The target is the PTS EIIA type-1 domain of the PTS system beta-glucoside-specific EIIBCA component from Bacillus subtilis.

Target sequence: DGVFSAGVMGKGFAIEPEEGEVVSPVRGSVTTIFKTKHAIGITSDQGAEILIHIGLDTVKLEGQWFTAHIKEGDKVAPGDPLVSFDLEQIKAAGYDVITPVIVTN

Starting antibody Fv, numbered sequentially along VH and along VL: VH: EVQLVQSGAEVKKPGSSVKVSCKASGGTFIVSIFSWVRQAPGQGLEWMGGILVAFDETNYAQKFQGRVTITADESTSTAYMELSSLRSEDTAVYYCARQLVKMRPGGTPEVSWGQGTLVTVSS VL: NFMLTQPHSVSESPGKTVTISCTRSSGNIGDGYVYWYQQRPGSAPTTVIYRNDERPSGVPDRFSGSIDSSSNSASLTISGLKTEDEADYYCQSSSDGGSELVFGGGTKLTVL

Structure prediction before any mutation:
């Protein structure tokens, strides 16, 4: 899997995490967990295709300070943990932790 | 039915810049990961960098950091690669390659390639 | 980071089987997916194997991919060789952190 940076477009919102954890916003299944673990793809039970990107430009961290709790194919419910990250270290390295969540279909 | 069509061949002088385009048809552009890969005459494939369109997230090979800029234009479904401060050793065929992020359980994250763009750098 | 080493060239007769290796210099070959690309002279690459062993639609089943953890390598096997299989073949994996792509040096397959 490749990892790249992109701008936020289309239908979506952004989260400013207070804690180093991102959870599922929907009931569905995980379709993608990037090797860098900074981005996650989910398809909801209703067919919405959702991409979650933890922080801005965080592909450059190469997975450092990220821990995935899910894998491709896993079923999830709202609130289920997806990825934990070390919020303090990421900010100290100069990265914004704002987390865009977009619907891609 | 994914197709990637690249801009035509270019002849450039040392020290100048070139911008190569890669127009995508088929698939959902916003979930594209584009890579730019070059091939010097008689040589292998060399990754230069890429972009995840949805988040405008770029990453570049260290060798090209500072000289390469990769962008995407959603309104025209086109990815771009610009290489500056050209040298004769930058003479190569430049390919775009696209993988769609798997957004459905049955999706296939195979890679499609553009036809290539020859860039010749000579004085 | 690591390198992916392929033999410079291989040759074999039509109808026979050839295996092209792709050896990872450090870390584990299984830490990332391996893709295989075919490039005929004067043409763009095309994908013949994605994610270690899966074939895109339209790729004949005589092309197969595999991973061997003990030799830290990936392999592309082409059985029932045909003259149209004559091409350069590249393996590709992702860097340790997943942010970059790493290509093997390429293998020229000659079908006699």
């Amino acid at each position: 899997d490749g990892v790249f940076s992109a701008g936020v477009m289309g239908k979506g919102f952004a989260i400013e995490p207070e804690e180093g954890e991102v959870v599922s916003p929907v009931r569905g299944s995980v379709t993608t967990i990037f090797k860098t673990k900074h981005a996650i793809g989910i398809t909801s039970d209703q067919g919405a295709e959702i991409l979650i990107h933890i922080g801005l430009d965080t592909v450059k961290l190469e997975g450092q300070w990220f821990t995935a709790h899910i894998k491709e194919g896993d079923k999830v419910a709202p609130g289920d943990p997806l990825v934990s990250f070390d919020l303090e270290q990421i900010k100290a390295a100069g990265y914004d932790v704002i987390t865009p969540v977009i619907v891609t279909n | 039915e994914v197709q990637l069509v690249q801009s035509g061949a270019e002849v450039k002088k040392p020290g100048s810049s070139v911008k190569v385009s890669c127009k995508a048809s088929g698939g959902t552009f916003i979930v594209s990961i584009f890579s730019w890969v070059r091939q010097a005459p008689g040589q292998g494939l060399e990754w230069m960098g890429g972009i995840l369109v949805a988040f405008d997230e770029t990453n570049y090979a260290q060798k090209f950091q500072g000289r390469v800029t990769i962008t995407a234009d959603e309104s025209t479904s086109t990815a771009y690669m610009e290489l500056s401060s050209l040298r004769s050793e930058d003479t190569a065929v430049y390919y775009c390659a696209r993988q769609l992020v798997k957004m459905r359980p049955g999706g296939t994250p195979e890679v499609s390639w553009g036809q290539g763009t020859l860039v010749t750098v000579s004085s | 980071n690591f390198m992916l080493t392929q033999p410079h060239s291989v040759s074999e007769s039509p109808g026979k089987t050839v295996t092209i290796s792709c050896t990872r210099s450090s870390g584990n070959i299984g830490d990332g997916y391996v893709y295989w690309y075919q490039q005929r002279p004067g043409s763009a690459p095309t994908t013949v194997i994605y994610r270690n062993d899966e074939r895109p639609s339209g790729v004949p089943d005589r092309f197969s991919g595999s991973i061997d953890s003990s030799s830290n390598s990936a392999s592309l096997t082409i059985s029932g060789l045909k003259t149209e299989d004559e091409a350069d073949y590249y393996c590709q994996s992702s860097s340790d952190g997943g942010s970059e792509l790493v290509f093997g040096g390429g293998t020229k397959l000659t079908v006699l």

All structures and changes in binding described here are predictions, not measurements.

## Mutant 1: CDR-L3

VL D96E with VL S99G is expected to leave binding as is. Glycine gives up the serine's hydrogen bond and packing with target E62, while position 96 only grazes the target before and after. The pose shifts and VL N1 picks up a hydrogen bond to E62, which may compensate. The starting design remains the parent.

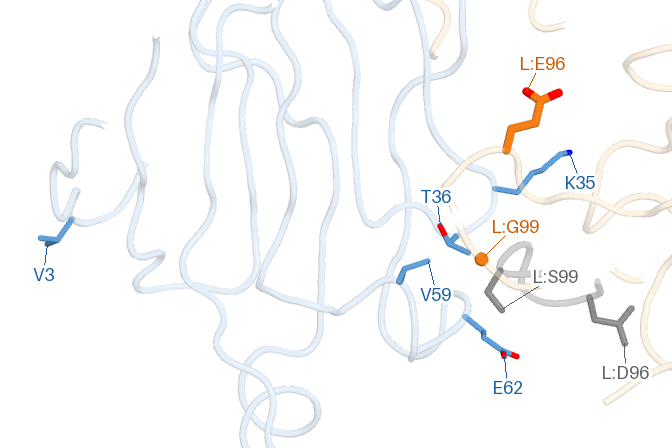
VL S99G and D96E near target K35, V59 and E62, with old side chains gray, new ones orange and target residues blue. In every panel, a dashed line is a polar contact in that particular model; the text goes by what most predictions agree on, which may be fewer bonds.

## Mutant 2: CDR-H3

Consider VH K102P. Predicted affinity is neither raised nor lowered, and the parent stays. Proline loses the lysine's salt bridge to target E72 and its packing there and on T31, but keeps the backbone hydrogen bonds to target T31 and T32. The main chain seems to matter more here than the charge.

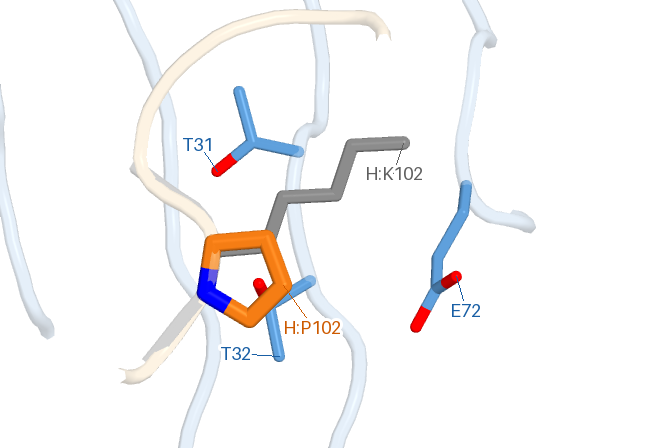
VH K102P beside target T31, T32 and E72.

## Mutant 3: CDR-H1 and CDR-H2

With VH V31T and L52F in place, the modelled binder appears to match the parent, which is retained. Threonine, close to valine in shape, still rests against target T104. Phenylalanine extends the leucine's contact with target F34 to L51 and H53, but the broader packing brings no evident gain.

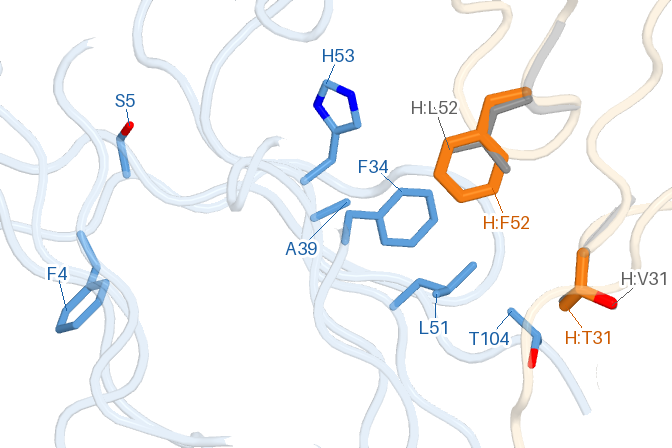
VH L52F and V31T with target F34, L51, H53 and T104.

## Mutant 4: CDR-H2 and CDR-L3

VH D56G with VL S99A is expected to improve binding slightly, and this becomes the parent. The aspartate had no steady partner, and alanine forfeits the serine's hydrogen bond to target E62, so neither site explains the gain directly. It may come from adjustments elsewhere: VH E57 bonds to the backbone of target D57, and the VL G30 backbone to target K35.

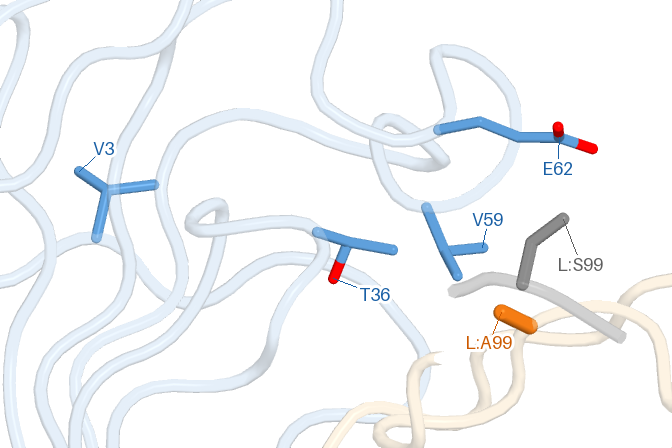
VL S99A near target T36, V59 and E62.

## Mutant 5: CDR-H3

Consider VH M103L. Predicted affinity falls below the parent's, so methionine stays. It lies against G41, E49 and I50 on the target's strands. Leucine keeps the first two and the backbone hydrogen bond to target T43, but trades I50 for L51 and T104. Meanwhile, neighboring VH V101 and K102 lose contacts with target T32. A branched side chain probably seats this loop less well.

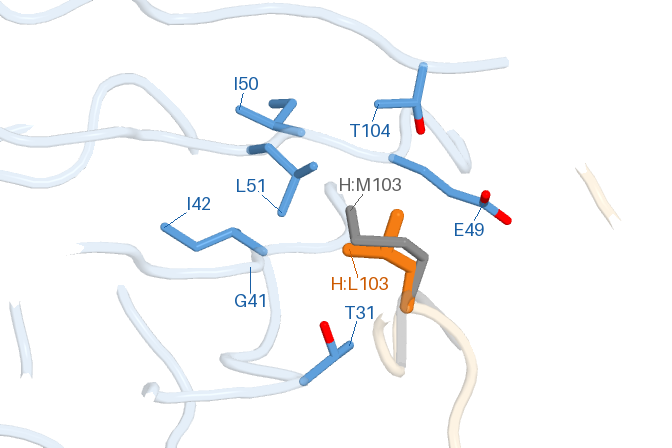
VH M103L among target G41, E49, I50, L51 and T104.

## Mutant 6: CDR-L1 and CDR-L3

With VL G32E and G98M in place, the binder is predicted to match the parent, and neither is kept. Glutamate packs against target K35, which glycine only brushed, but forms no salt bridge. Methionine merely skims target F34 and V59, so it probably buries little of its added hydrophobic surface.

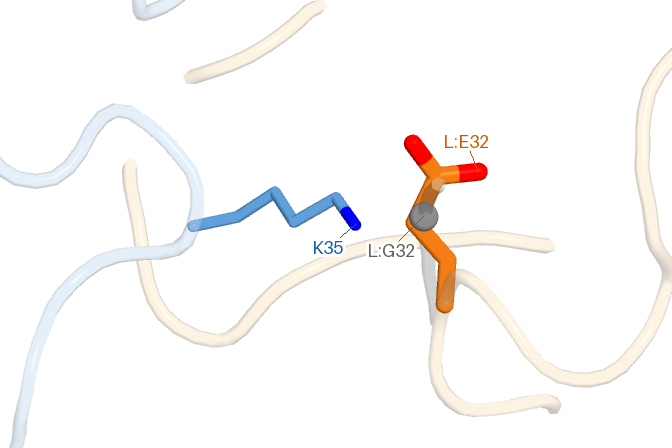
VL G32E beside target K35.

## Mutant 7: CDR-H3 and CDR-L3

VH M103Y with VL S95Q is expected to weaken binding severely, and the parent stands. In the parent, the methionine sits on the target's strands and the serine pairs backbone to backbone with target K35. The mutant cannot be placed reliably, leaving no new contacts to interpret. Tyrosine may be too bulky and rigid, but the glutamine could also contribute.

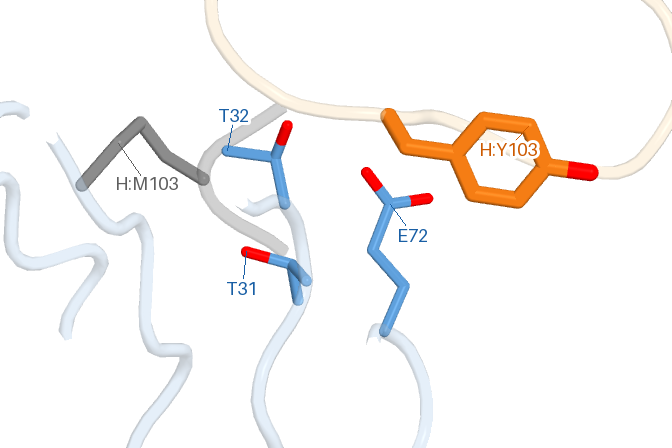
VH M103Y with target T31, T32 and E72, the parent superimposed on the mutant's pose.

## Mutant 8: CDR-L3

Consider VL E100R. Predicted affinity rises slightly, giving a new parent. The glutamate held a negative charge close to target E62, whereas arginine packs against that residue. No salt bridge appears in this model, so relief of repulsion is the simplest reading. VH I33 and L52 also regain their packing on target F34.

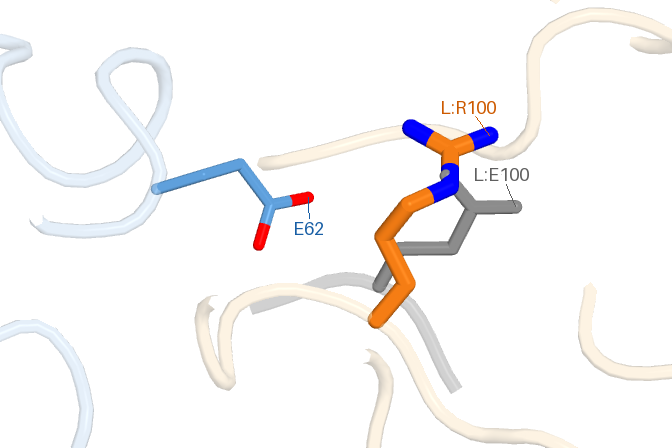
VL E100R beside target E62.

## Mutant 9: The VH loops and CDR-L3

With VH V31T, L52F and K102P and VL A99G in place, the modelled binder appears to outbind the parent slightly, and all four carry forward. As before, threonine keeps target T104, phenylalanine adds L51 and H53, and proline gives up E72 while preserving its backbone bonds. Glycine sheds the alanine's packing but retains a backbone hydrogen bond to target E62, and VH N59 now meets target V59. Each new residue has already appeared in a neutral mutant, so small effects may be adding up, or may depend on the changed parent.

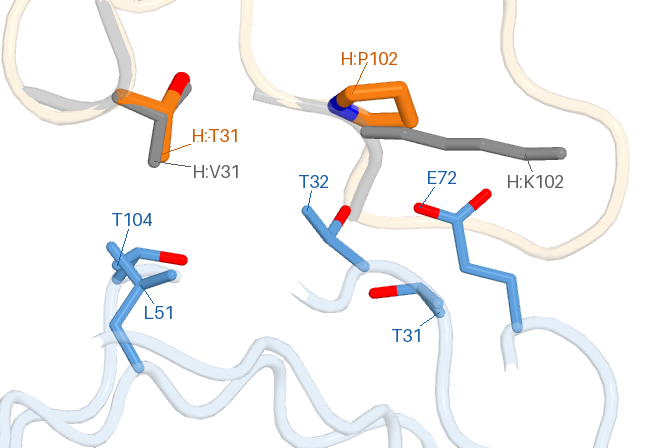
VH K102P and V31T with target T31, T32, E72 and T104.

## Mutant 10: CDR-H2

The reversion VH F52L is expected to leave binding about the same, so the parent keeps phenylalanine. Leucine holds target F34 but loses L51 and H53, while the backbone of VH 54 to 56 gains hydrogen bonds to target S5 and G7. Either hydrophobic residue seems adequate, and the ring alone is unlikely to explain the previous gain.

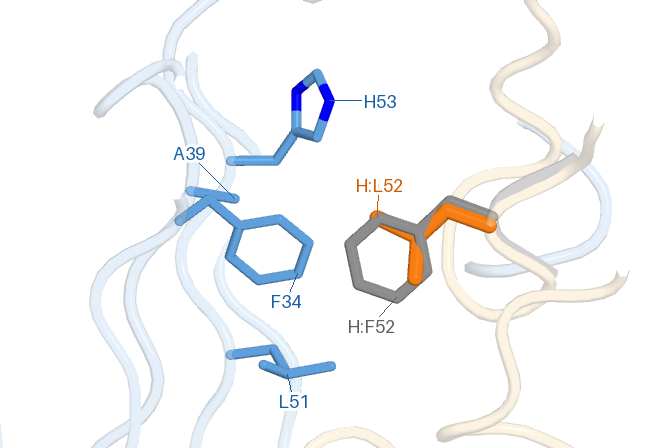
VH F52L against target F34, A39, L51 and H53.

## Mutant 11: CDR-L1 and CDR-L3

Consider VL G32N with VL D96E. Predicted affinity is raised, and the pair enters the parent. Both positions stay at the fringe of the interface near target K35, so their own contacts do not explain this. Nearby, VL S94 and S95 lose hydrogen bonds to K35, and VL R100 forms a salt bridge with target E62. The benefit may be indirect, and cannot be assigned to either mutation alone.

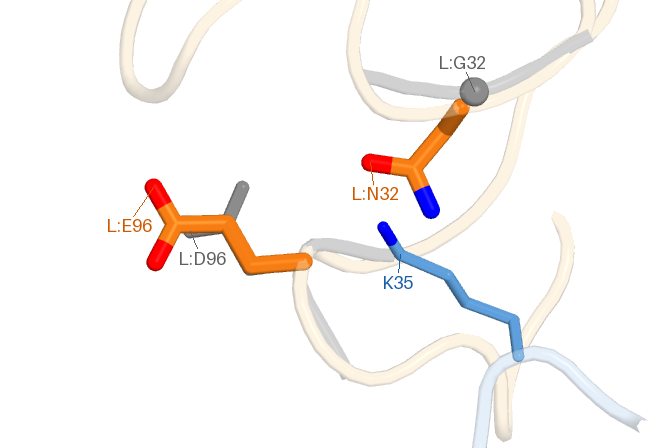
VL D96E and G32N near target K35.

## Mutant 12: CDR-H2, CDR-H3 and CDR-L3

With VH F52Y, M103Q and P105L and VL R100V in place, the binder is predicted to fall far short of the parent, and is dropped. No trustworthy pose emerges. Valine cannot make the arginine's salt bridge to target E62, while tyrosine and glutamine add polar groups at positions that packed on target L51. Any of these could hurt, as could losing the proline's restraint on the loop.

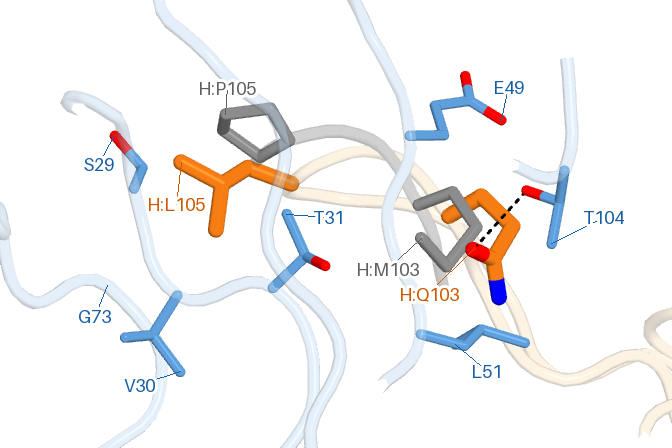
VH M103Q and P105L with target S29, T31, E49 and L51.

## Mutant 13: CDR-H2 and CDR-L3

VH A54I with VL R100K is expected to weaken binding, and the parent stays. Isoleucine packs against target L51 and I102, which alanine hardly reached, but VH I30 comes off target T104. Lysine keeps the positive charge yet loses the salt bridge to target E62. Arginine's reach and forked guanidinium may matter, though the two mutations are not separated.

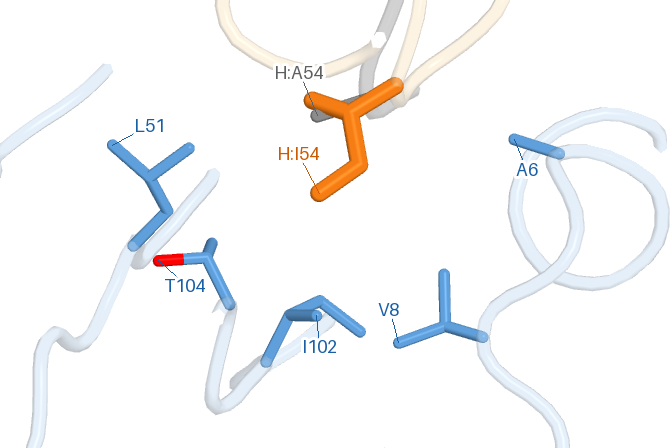
VH A54I near target V8, L51, I102 and T104.

## Mutant 14: CDR-H2, CDR-H3 and CDR-L3

Consider VH F52W, V101I and R104S with VL S95G. Predicted affinity is lowered, so none is kept. Tryptophan adds target A39 to the phenylalanine's contacts, and isoleucine covers target T32 and F34 as valine did. However, R104S removes the salt bridge to target E49, and S95G swaps a hydrogen bond to target E62 for a backbone bond with K35. The pose shifts, and VH E57 loses its bond to target H38. These polar losses plausibly outweigh the extra packing.

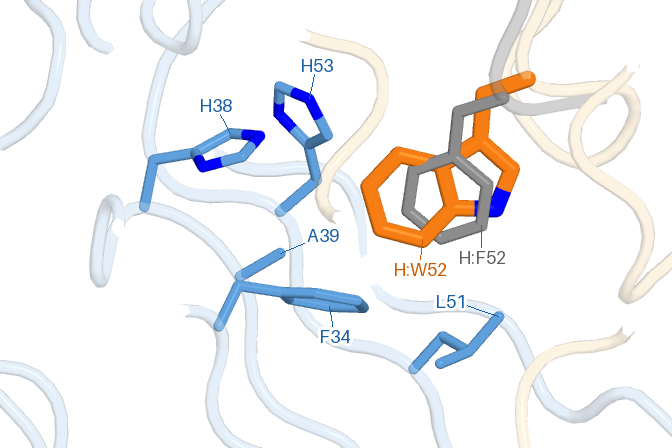
VH F52W among target F34, H38, A39, L51 and H53.

## Mutant 15: CDR-H3

With VH P102N and M103N in place, the modelled binder appears to underperform the parent, which is retained. Position 102 loses its backbone bonds to target T31 and T32. VH N103 gains hydrogen bonds to target T31 and T104, but abandons the methionine's packing on I50 and L51. The salt bridges to target E49 and E62 also disappear, and the new bonds seem insufficient compensation.

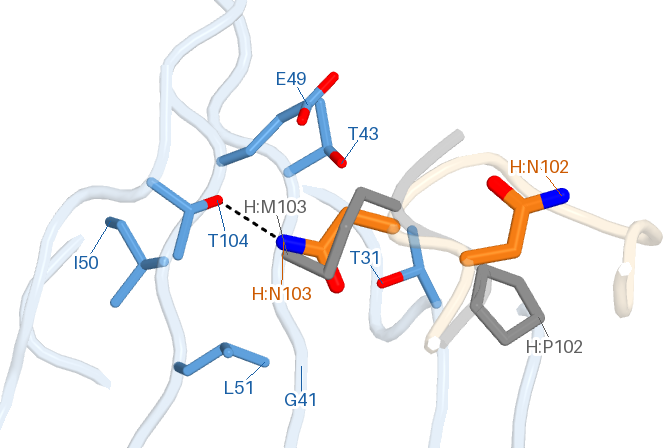
VH M103N and P102N with target T31, T43, E49, I50, L51 and T104.

## What the target wants

The best design is mutant 11, predicted to bind far better than the start. It carries VH V31T, L52F, D56G and K102P, and VL G32N, D96E, S99G and E100R.

Final sequence: VH: EVQLVQSGAEVKKPGSSVKVSCKASGGTFITSIFSWVRQAPGQGLEWMGGIFVAFGETNYAQKFQGRVTITADESTSTAYMELSSLRSEDTAVYYCARQLVPMRPGGTPEVSWGQGTLVTVSS VL: NFMLTQPHSVSESPGKTVTISCTRSSGNIGDNYVYWYQQRPGSAPTTVIYRNDERPSGVPDRFSGSIDSSSNSASLTISGLKTEDEADYYCQSSSEGGGRLVFGGGTKLTVL

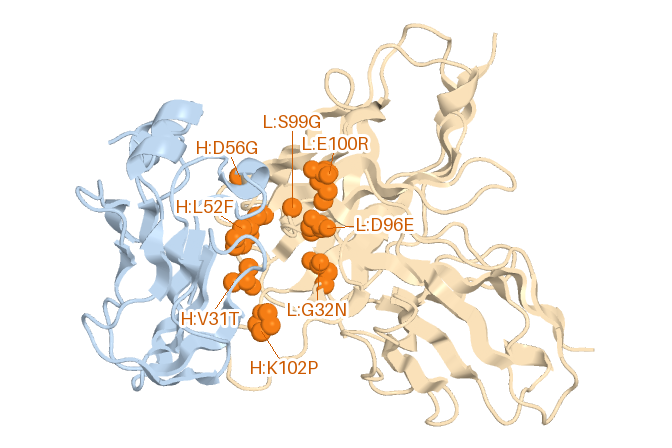
The final complex, with the target pale blue, the binder pale orange and side chains that differ from the start as orange spheres.

The predictions favor a hydrophobic center, with VH I33, F52 and V101 around target F34, and VH M103 across target E49, I50 and L51. VH 52 accepts leucine or phenylalanine, whereas VH 103 seems to need a long, unbranched, nonpolar side chain. Every mutant replacing that methionine fares worse, although only leucine is tested alone. VH F55 covers target L51, H53, P100 and I102, and VH E57 hydrogen-bonds to target H38 and H53. Neither is mutated, so their importance is inferred from structure alone.

Around this center, the predictions favor keeping the CDR-H3 backbone bonds to target T31, T32 and T43, with either lysine or proline at VH 102. They also favor arginines facing the target's acids: VL R100 at E62 and, less directly tested, VH R104 at E49. Small residues suffice at VL 99. They argue against an acid at VL 100, and against adding bulk to the center while giving up the salt bridges around it.